Side-chain swaps at the interface of an antibody Fv and a phage DNA-binding protein

A loop glutamate stands out in this binding site, offering a partner both an acidic side chain and a backbone open to hydrogen bonding. It belongs to the target, a DNA-binding protein from an unclassified member of the Caudoviricetes, and the binder is an antibody Fv of 227 residues. Every complex described here is a computed model, and every binding outcome is a prediction drawn from such models rather than a measurement.

Target sequence: MNTITFMTRHKSYKDMQEHLSERHKQILEILENKEMTTREIAQELYKKHYTNTADVNNARPRITELESLGFVTTEKTKKCSITNKEVAVYRLTTEIEKMILENENHIPSY

Starting design: VH: EVQLVESGGGVVQPGRSLRLSCAASGFTFSRSHMHWVRQAPGRGLEWVAVIKGGSGEKHYVDSVKGRFTISRDNSKNTLYLQMNSLRAEDTAVYFCASSPAFFAGVLYYWGQGTLVTVSS VL: DIQMTQSPSSLSASVGDRVTITCRASQSKILLLNWYQQKPGKAPNLLIFAASNLQSGVPSRFSGSGSGTEFTLTISSLQPEDFAAYYCLQAYGGLYTFGQGTRLEIK

Here is the predicted structure of the unmutated complex.
């Protein structure tokens, strides 16, 4: 999904949400009342049989898109048990946070 | 616990340069918009510059354009302000401030400030 | 560029008074207006975000309202600890502008 093209076609979060891919919707479901790293999300997709592997690349591009669109965000990091590097922990944005993001980033209109 | 700690302030002569640093911890620095805000003695707050998380896009108040450069090193969780061609009117306490990714446009976390004095 | 005009520049009031501080924007756009309190020698603290939303831990006597070009901060019953400077901040399109500030002094 091209984020710029998606944003120019869809002017509100409600409209954007209705046109998200199946993978986007699965990730949003997984993050309900939870916070997770990219790798943890990939593992959960695999555990739920949404993907055939737990490869982080099953999740990373979709998480990047969701972050750019303002559906997920990160407050903190934690150390990845595999890479020993600090990695972002993602959660769903709240409705007021979506309003704030729209004001600062202003979604283009025609 | 979130911390923002400014350093690099001091007394310098007009026309000289100074570099400020802000060490950050306790939040996702790389995704946060980072700001400098200054306050001249006895005066109000003035926003100076922002560098956005992710894109790295930069914006400045008109009075410092061409003289100040905001930058960041995400591997060190450090924000910088390079101040060139300093003038007496640049004398102020300089605060580091953060807009977390979920609160873009809101100066949510603040440091304690570092004093810059530009005088002959 | 959006300019913010804050009034009054200073205000003296008694404990228990209702006080109102106003910020006016030079342009009518969708504005994210925030209110900050600053005590002497300290960094500012967030009070109100997005015009009317009270930050966690801020007493309920503080409230914000307004849209378009005119925004207000109200303290319904002034307390001794409210003795501070107050600033509005707007952020639109990646540019940020503070109001000139209001010094609140208690009689």

Binder residues carry the prefix VH or VL, and residues without a prefix are the target's. Numbering is sequential along each chain and follows no antibody scheme. In the starting design, VH T28 pairs its backbone with that of the loop glutamate, E75, while VH R31 and VH K52 form salt bridges with E67 and E104, respectively. CDR-H3 and VL lie against the helical stretch from I96 to E104.

Trial 1. The swaps are VH F102S + VL L32I. In CDR-H3, VH F102 rests against E75 and E97 and makes a backbone hydrogen bond to T73, while VL L32 in CDR-L1 touches I100 and N103. Introduced into the starting design, the pair produces a predicted gain in binding and is carried forward. The serine contacts T73 and E97 and hydrogen-bonds to the latter, and the isoleucine keeps the leucine's partners. VH R31 also settles against E67, and VH P100 against E75. The new polar contact or the closer fit nearby may be responsible, but neither swap can be credited alone.

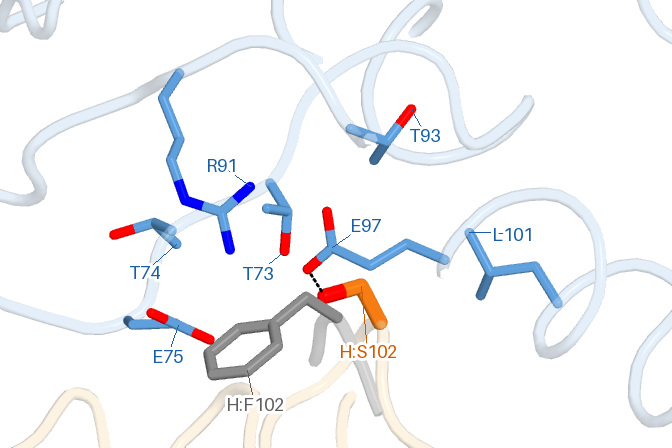
VH F102S near T73, E75 and E97, with the old side chain in gray, the new one in orange and target residues in blue. These views use one predicted model apiece and draw its polar contacts as dashes; the discussion ignores those that don't recur across predictions.

Trial 2. VH S102G + VH A104T changes the serine that bonds to E97 and an alanine that lies against E104. This variant is predicted to bind far more loosely than the best design so far, and it is set aside. The model finds no reliable placement for the binder, so there are no new contacts to read. Glycine may make CDR-H3 too flexible, or the branched threonine may crowd the target's helix.

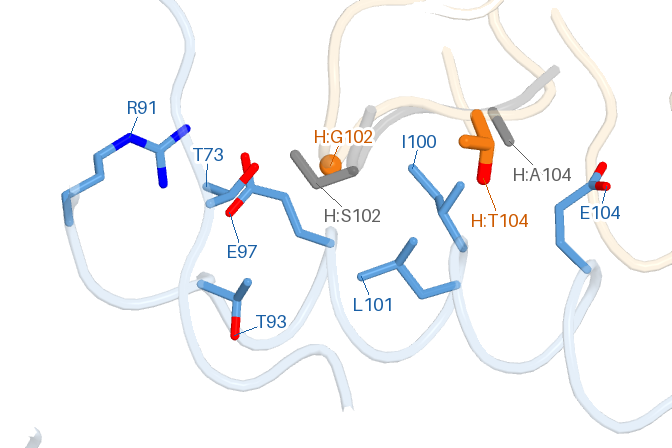
VH S102G + VH A104T, shown with T73, E97, L101 and E104.

Trial 3. VH S102G is made alone, at the serine that touches T73 and E97. The single swap is informative because it sharply impairs predicted binding, and the serine stays. The complex is again uncertain, so the threonine is not needed for a loss like that of trial 2. Glycine removes the hydroxyl and frees the backbone, and either effect could plausibly unsettle the loop.

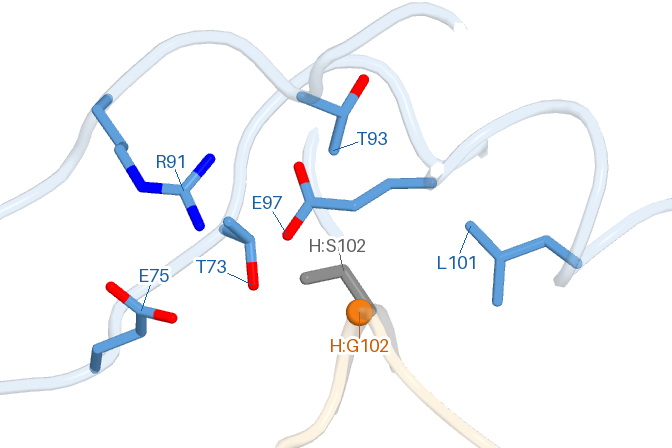
VH S102G, shown with T73, T93, E97 and L101.

Trial 4. VH T28K + VL A50L alters CDR-H1 and CDR-L2. VH T28 lies against T74 and E75, hydrogen-bonding to T74 and to the backbone of E75 and K76, whereas VL A50 only grazes I96 and M99. The computed verdict on binding is much worse, and both swaps are dropped. No dependable arrangement of the complex emerges. Lysine probably cannot reproduce the short-range bonds of threonine, although the larger leucine could also contribute.

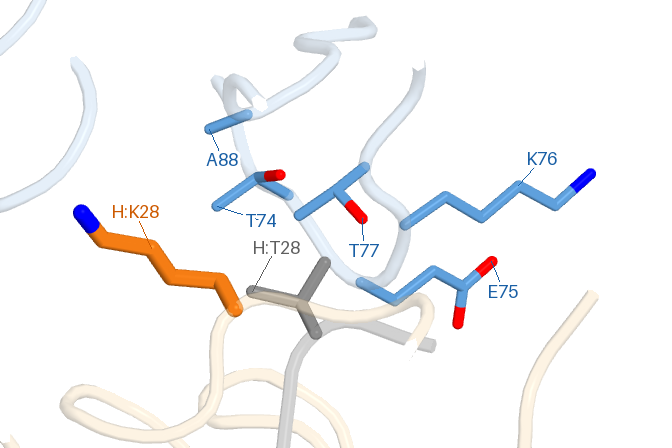
VH T28K beside T74, E75, K76 and T77.

Trial 5. VH R31Y + VH A101H replaces the arginine that forms a salt bridge with E67, leans on T74 and hydrogen-bonds to Y90, along with an alanine in marginal contact with T73 and L101. The variant shows greatly reduced binding in the prediction and is not kept. Its position on the target cannot be assigned with confidence. Loss of the charge pair and added bulk in CDR-H3 are both reasonable explanations.

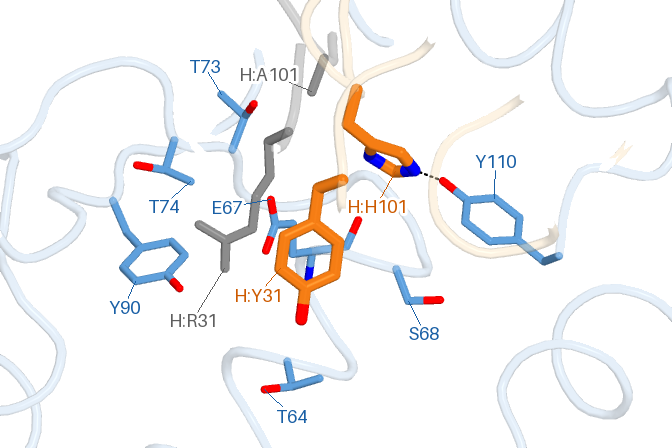
VH R31Y + VH A101H, shown with E67, T73, T74 and Y90.

Trial 6. VH F27Y + VL A91V involves two residues at the margin of the interface, the first just reaching E75 and the second N103. The modelled interface is likely worse than that of the best design so far, which stands. The tyrosine still only brushes E75, and the valine has no lasting contact with the target. These small differences do not explain the loss.

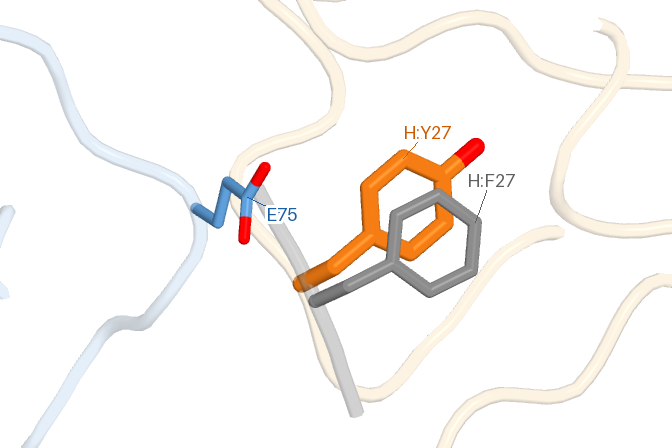
VH F27Y beside E75.

Trial 7. VH T28H + VH S102Y puts rings in place of the threonine bonded to the T74–K76 loop and the serine bonded to E97. Introduced into the best design so far, the pair produces a large loss in predicted binding and is discarded. The model settles on no trustworthy binding mode. Both swaps remove a small hydrogen-bonding side chain, which may matter, but their shares of the loss cannot be separated.

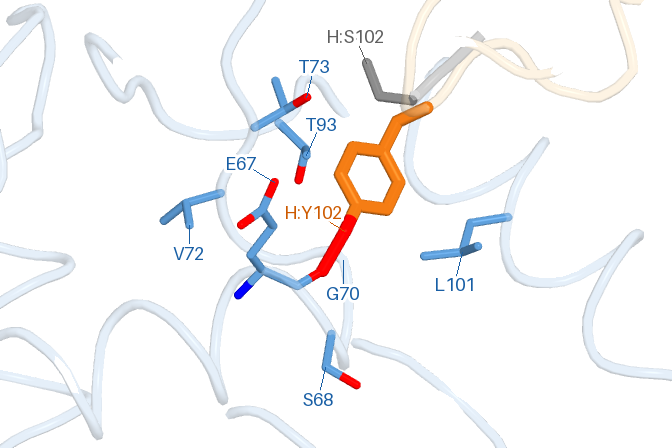
VH S102Y among E67, G70, T73, T93 and L101.

Trial 8. VH A104K + VL F49I changes the alanine next to E104 and a framework phenylalanine that rests on I96. The binder is expected to be much looser than the best design so far, and neither swap is retained. Its bound geometry is unresolved. Although lysine could in principle pair with E104, there may be too little room for it, and isoleucine may cover I96 less well than an aromatic ring does.

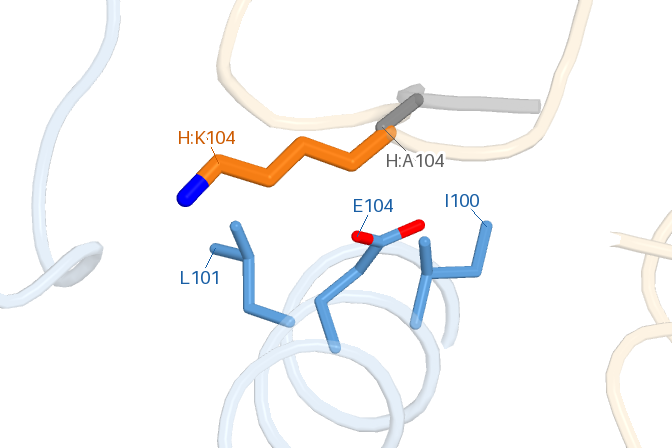
VH A104K beside I100, L101 and E104.

Trial 9. VH Y108K replaces a CDR-H3 tyrosine that has no persistent contact with the target. The swap merits attention because it greatly improves predicted binding, and it joins the best design so far. The lysine forms a salt bridge with E75, and neighbouring VH Y109 gains a hydrogen bond to the same glutamate. VH T28 shifts its T74 bond to that residue's backbone, reaches A88 and gives up its bond to K76, while VH R31 packs less against E67 but keeps the salt bridge. The gain most likely comes from giving E75 a complementary charge and a further polar partner.

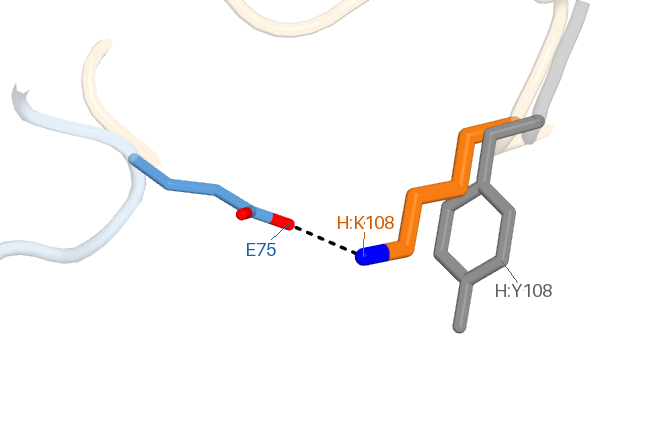
VH Y108K beside E75.

Trial 10. VH R31Y + VH V106F replaces the arginine that engages E67, T74 and Y90, together with a valine that skims I100. The predicted verdict is a severe worsening of binding, so the pair is left behind. The tyrosine lies against all three of the arginine's partners and still bonds to Y90, but it cannot form the salt bridge, and the phenylalanine finds no steady partner. VL Y92 gains contact with I107, while the VH K52 bridge to E104, the VH P100 contact with E75 and a bond from VH S102 to T73 disappear. Packing may be a poor substitute for charge near E67, though the second swap could share the blame.

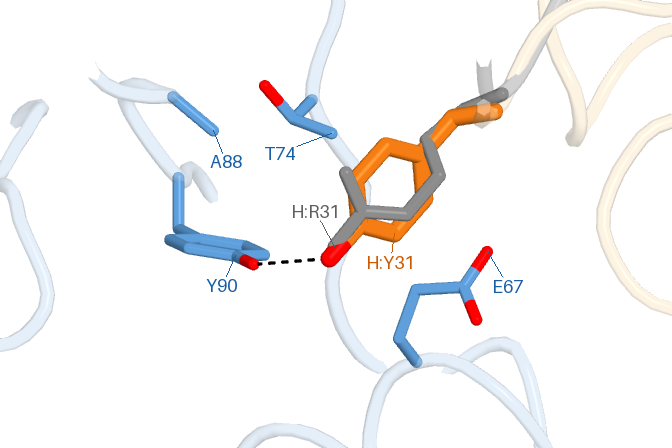
VH R31Y, shown with E67, T74, A88 and Y90.

Trial 11. VH R31S changes only the arginine that contacts E67, T74 and Y90. The variant shows reduced binding in the model, and the arginine is retained. Serine scarcely reaches E67 and T74, and it makes neither the salt bridge nor the bond to Y90. VH T28 returns to its earlier bonds with T74 and K76 and loses touch with T77 and A88. This isolated swap shows that the arginine contributes, probably through its length and charge together.

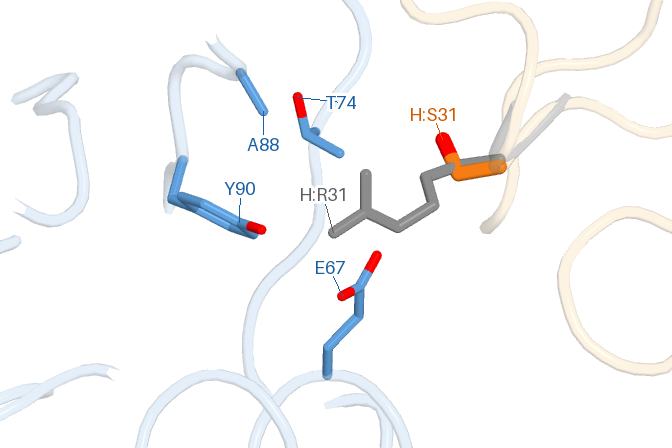
VH R31S, shown with E67, T74, A88 and Y90.

Trial 12. VH A104K + VH K108Y puts lysine in place of the alanine touching E104 and restores tyrosine where a lysine now pairs with E75. The computed interface is likely far worse than that of the best design so far, which is unchanged. No credible docked arrangement results. Undoing the swap of trial 9 is probably costly in itself, so VH A104K remains suspect without having been isolated.

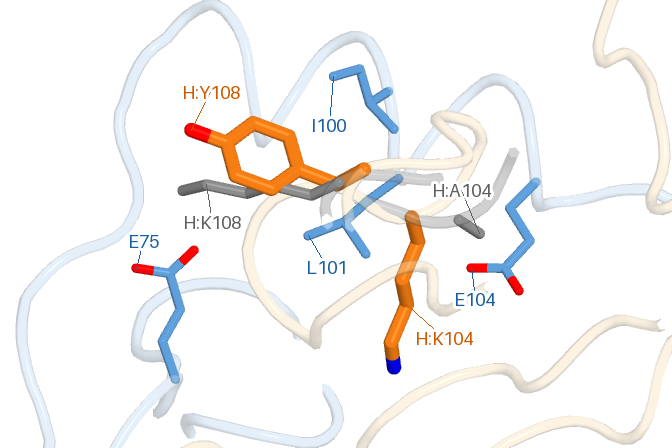
VH A104K + VH K108Y, shown with E75, I100, L101 and E104.

Trial 13. VH P100Q + VH V106S changes the proline that lies against E75 and the valine at the edge of I100. Introduced into the best design so far, the swaps produce a steep fall in predicted binding and are not carried forward. Glutamine still touches E75, while serine makes no sustained contact. Packing is also lost between VH S102 and T73 and between VL A50 and I96. The rigid proline, the nonpolar valine or both may help hold CDR-H3 in a shape that fits the target.

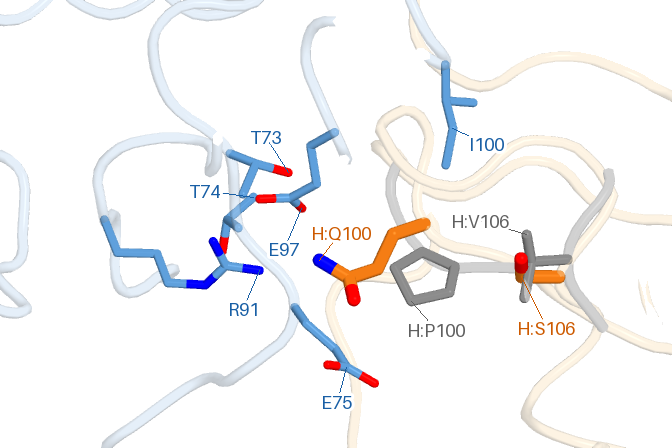
VH P100Q + VH V106S, shown with T73, E75, E97 and I100.

Trial 14. VH F27L + VH S102F replaces a phenylalanine that grazes E75 and T77, and the serine that now bonds to T73 and E97 and also touches L101. The binder is predicted to be tighter, and it becomes the best design so far. The leucine remains peripheral, but the phenylalanine spreads across E67, G70, T73, T93, E97 and L101. VH G26 gains a backbone bond with T77 and VH V2 meets K76, while VH T28 rearranges its bonds and leaves T77. Broader burial of the ring and extended backbone pairing could each explain the gain. The ring sits differently than it did at the start, which may be why paired swaps away from phenylalanine and back to it are both favored.

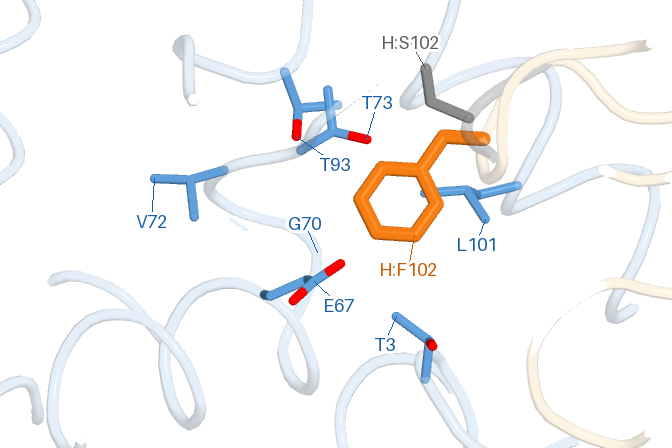
VH S102F among E67, G70, T73, T93 and L101.

Trial 15. VH T28Y + VH R31H changes the threonine bonded along T74–K76 and the arginine paired with E67 and Y90. The combination is instructive because it strongly impairs predicted binding, and it is not adopted. Tyrosine keeps the backbone pairing with E75 and lies against T74, E75, T77 and A88, but it lacks the bonds to T74 and K76. Histidine hardly reaches E67, and elsewhere VL I32 gains contact with I100. The added packing apparently does not repay the lost polar interactions.

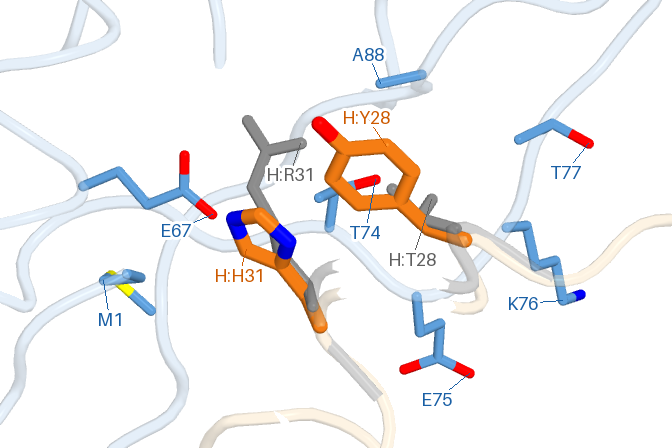
VH T28Y + VH R31H, shown with E67, T74, E75, K76 and T77.

The best design overall is that of trial 14, which is predicted to bind far better than the start. It differs from the start by VH F27L + VH Y108K + VL L32I, since VH position 102 has returned to phenylalanine.

Final design: VH: EVQLVESGGGVVQPGRSLRLSCAASGLTFSRSHMHWVRQAPGRGLEWVAVIKGGSGEKHYVDSVKGRFTISRDNSKNTLYLQMNSLRAEDTAVYFCASSPAFFAGVLKYWGQGTLVTVSS VL: DIQMTQSPSSLSASVGDRVTITCRASQSKILILNWYQQKPGKAPNLLIFAASNLQSGVPSRFSGSGSGTEFTLTISSLQPEDFAAYYCLQAYGGLYTFGQGTRLEIK

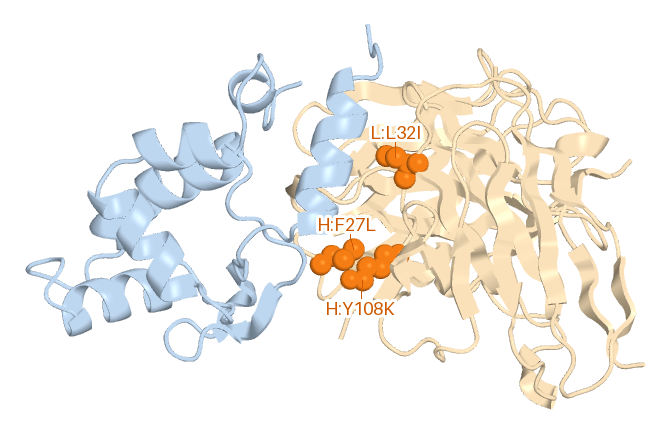
The whole final complex, with the target in pale blue, the binder in pale orange and side chains that differ from the start as orange spheres.

The predictions favor a binder that meets this target's glutamates with long, positively charged side chains at particular positions. Single swaps support lysine at VH 108, opposite E75, and arginine at VH 31, opposite E67 and Y90. Paired swaps suggest, less firmly, a small hydroxyl-bearing threonine at VH 28, where CDR-H1 runs along the target's backbone. At VH 102 the favored designs carry either a hydrogen-bonding serine or a broadly packed phenylalanine. Hydrophobic contacts complete the modelled interface, with VH F103 on I100, VL F49 on I96 and VL Y92 on I107.

The predictions most directly disfavor glycine at VH 102 and the removal of the salt bridge to E67 or E75. Larger residues at VH 28 or VH 104, tyrosine at VH 102, and replacements for VH P100 or VH V106 also appear only in poorer variants, although always alongside another swap. Positive charge seems to help only where it fits, since the variants with lysine at VH 28 or VH 104 are predicted to bind much more weakly despite a glutamate nearby.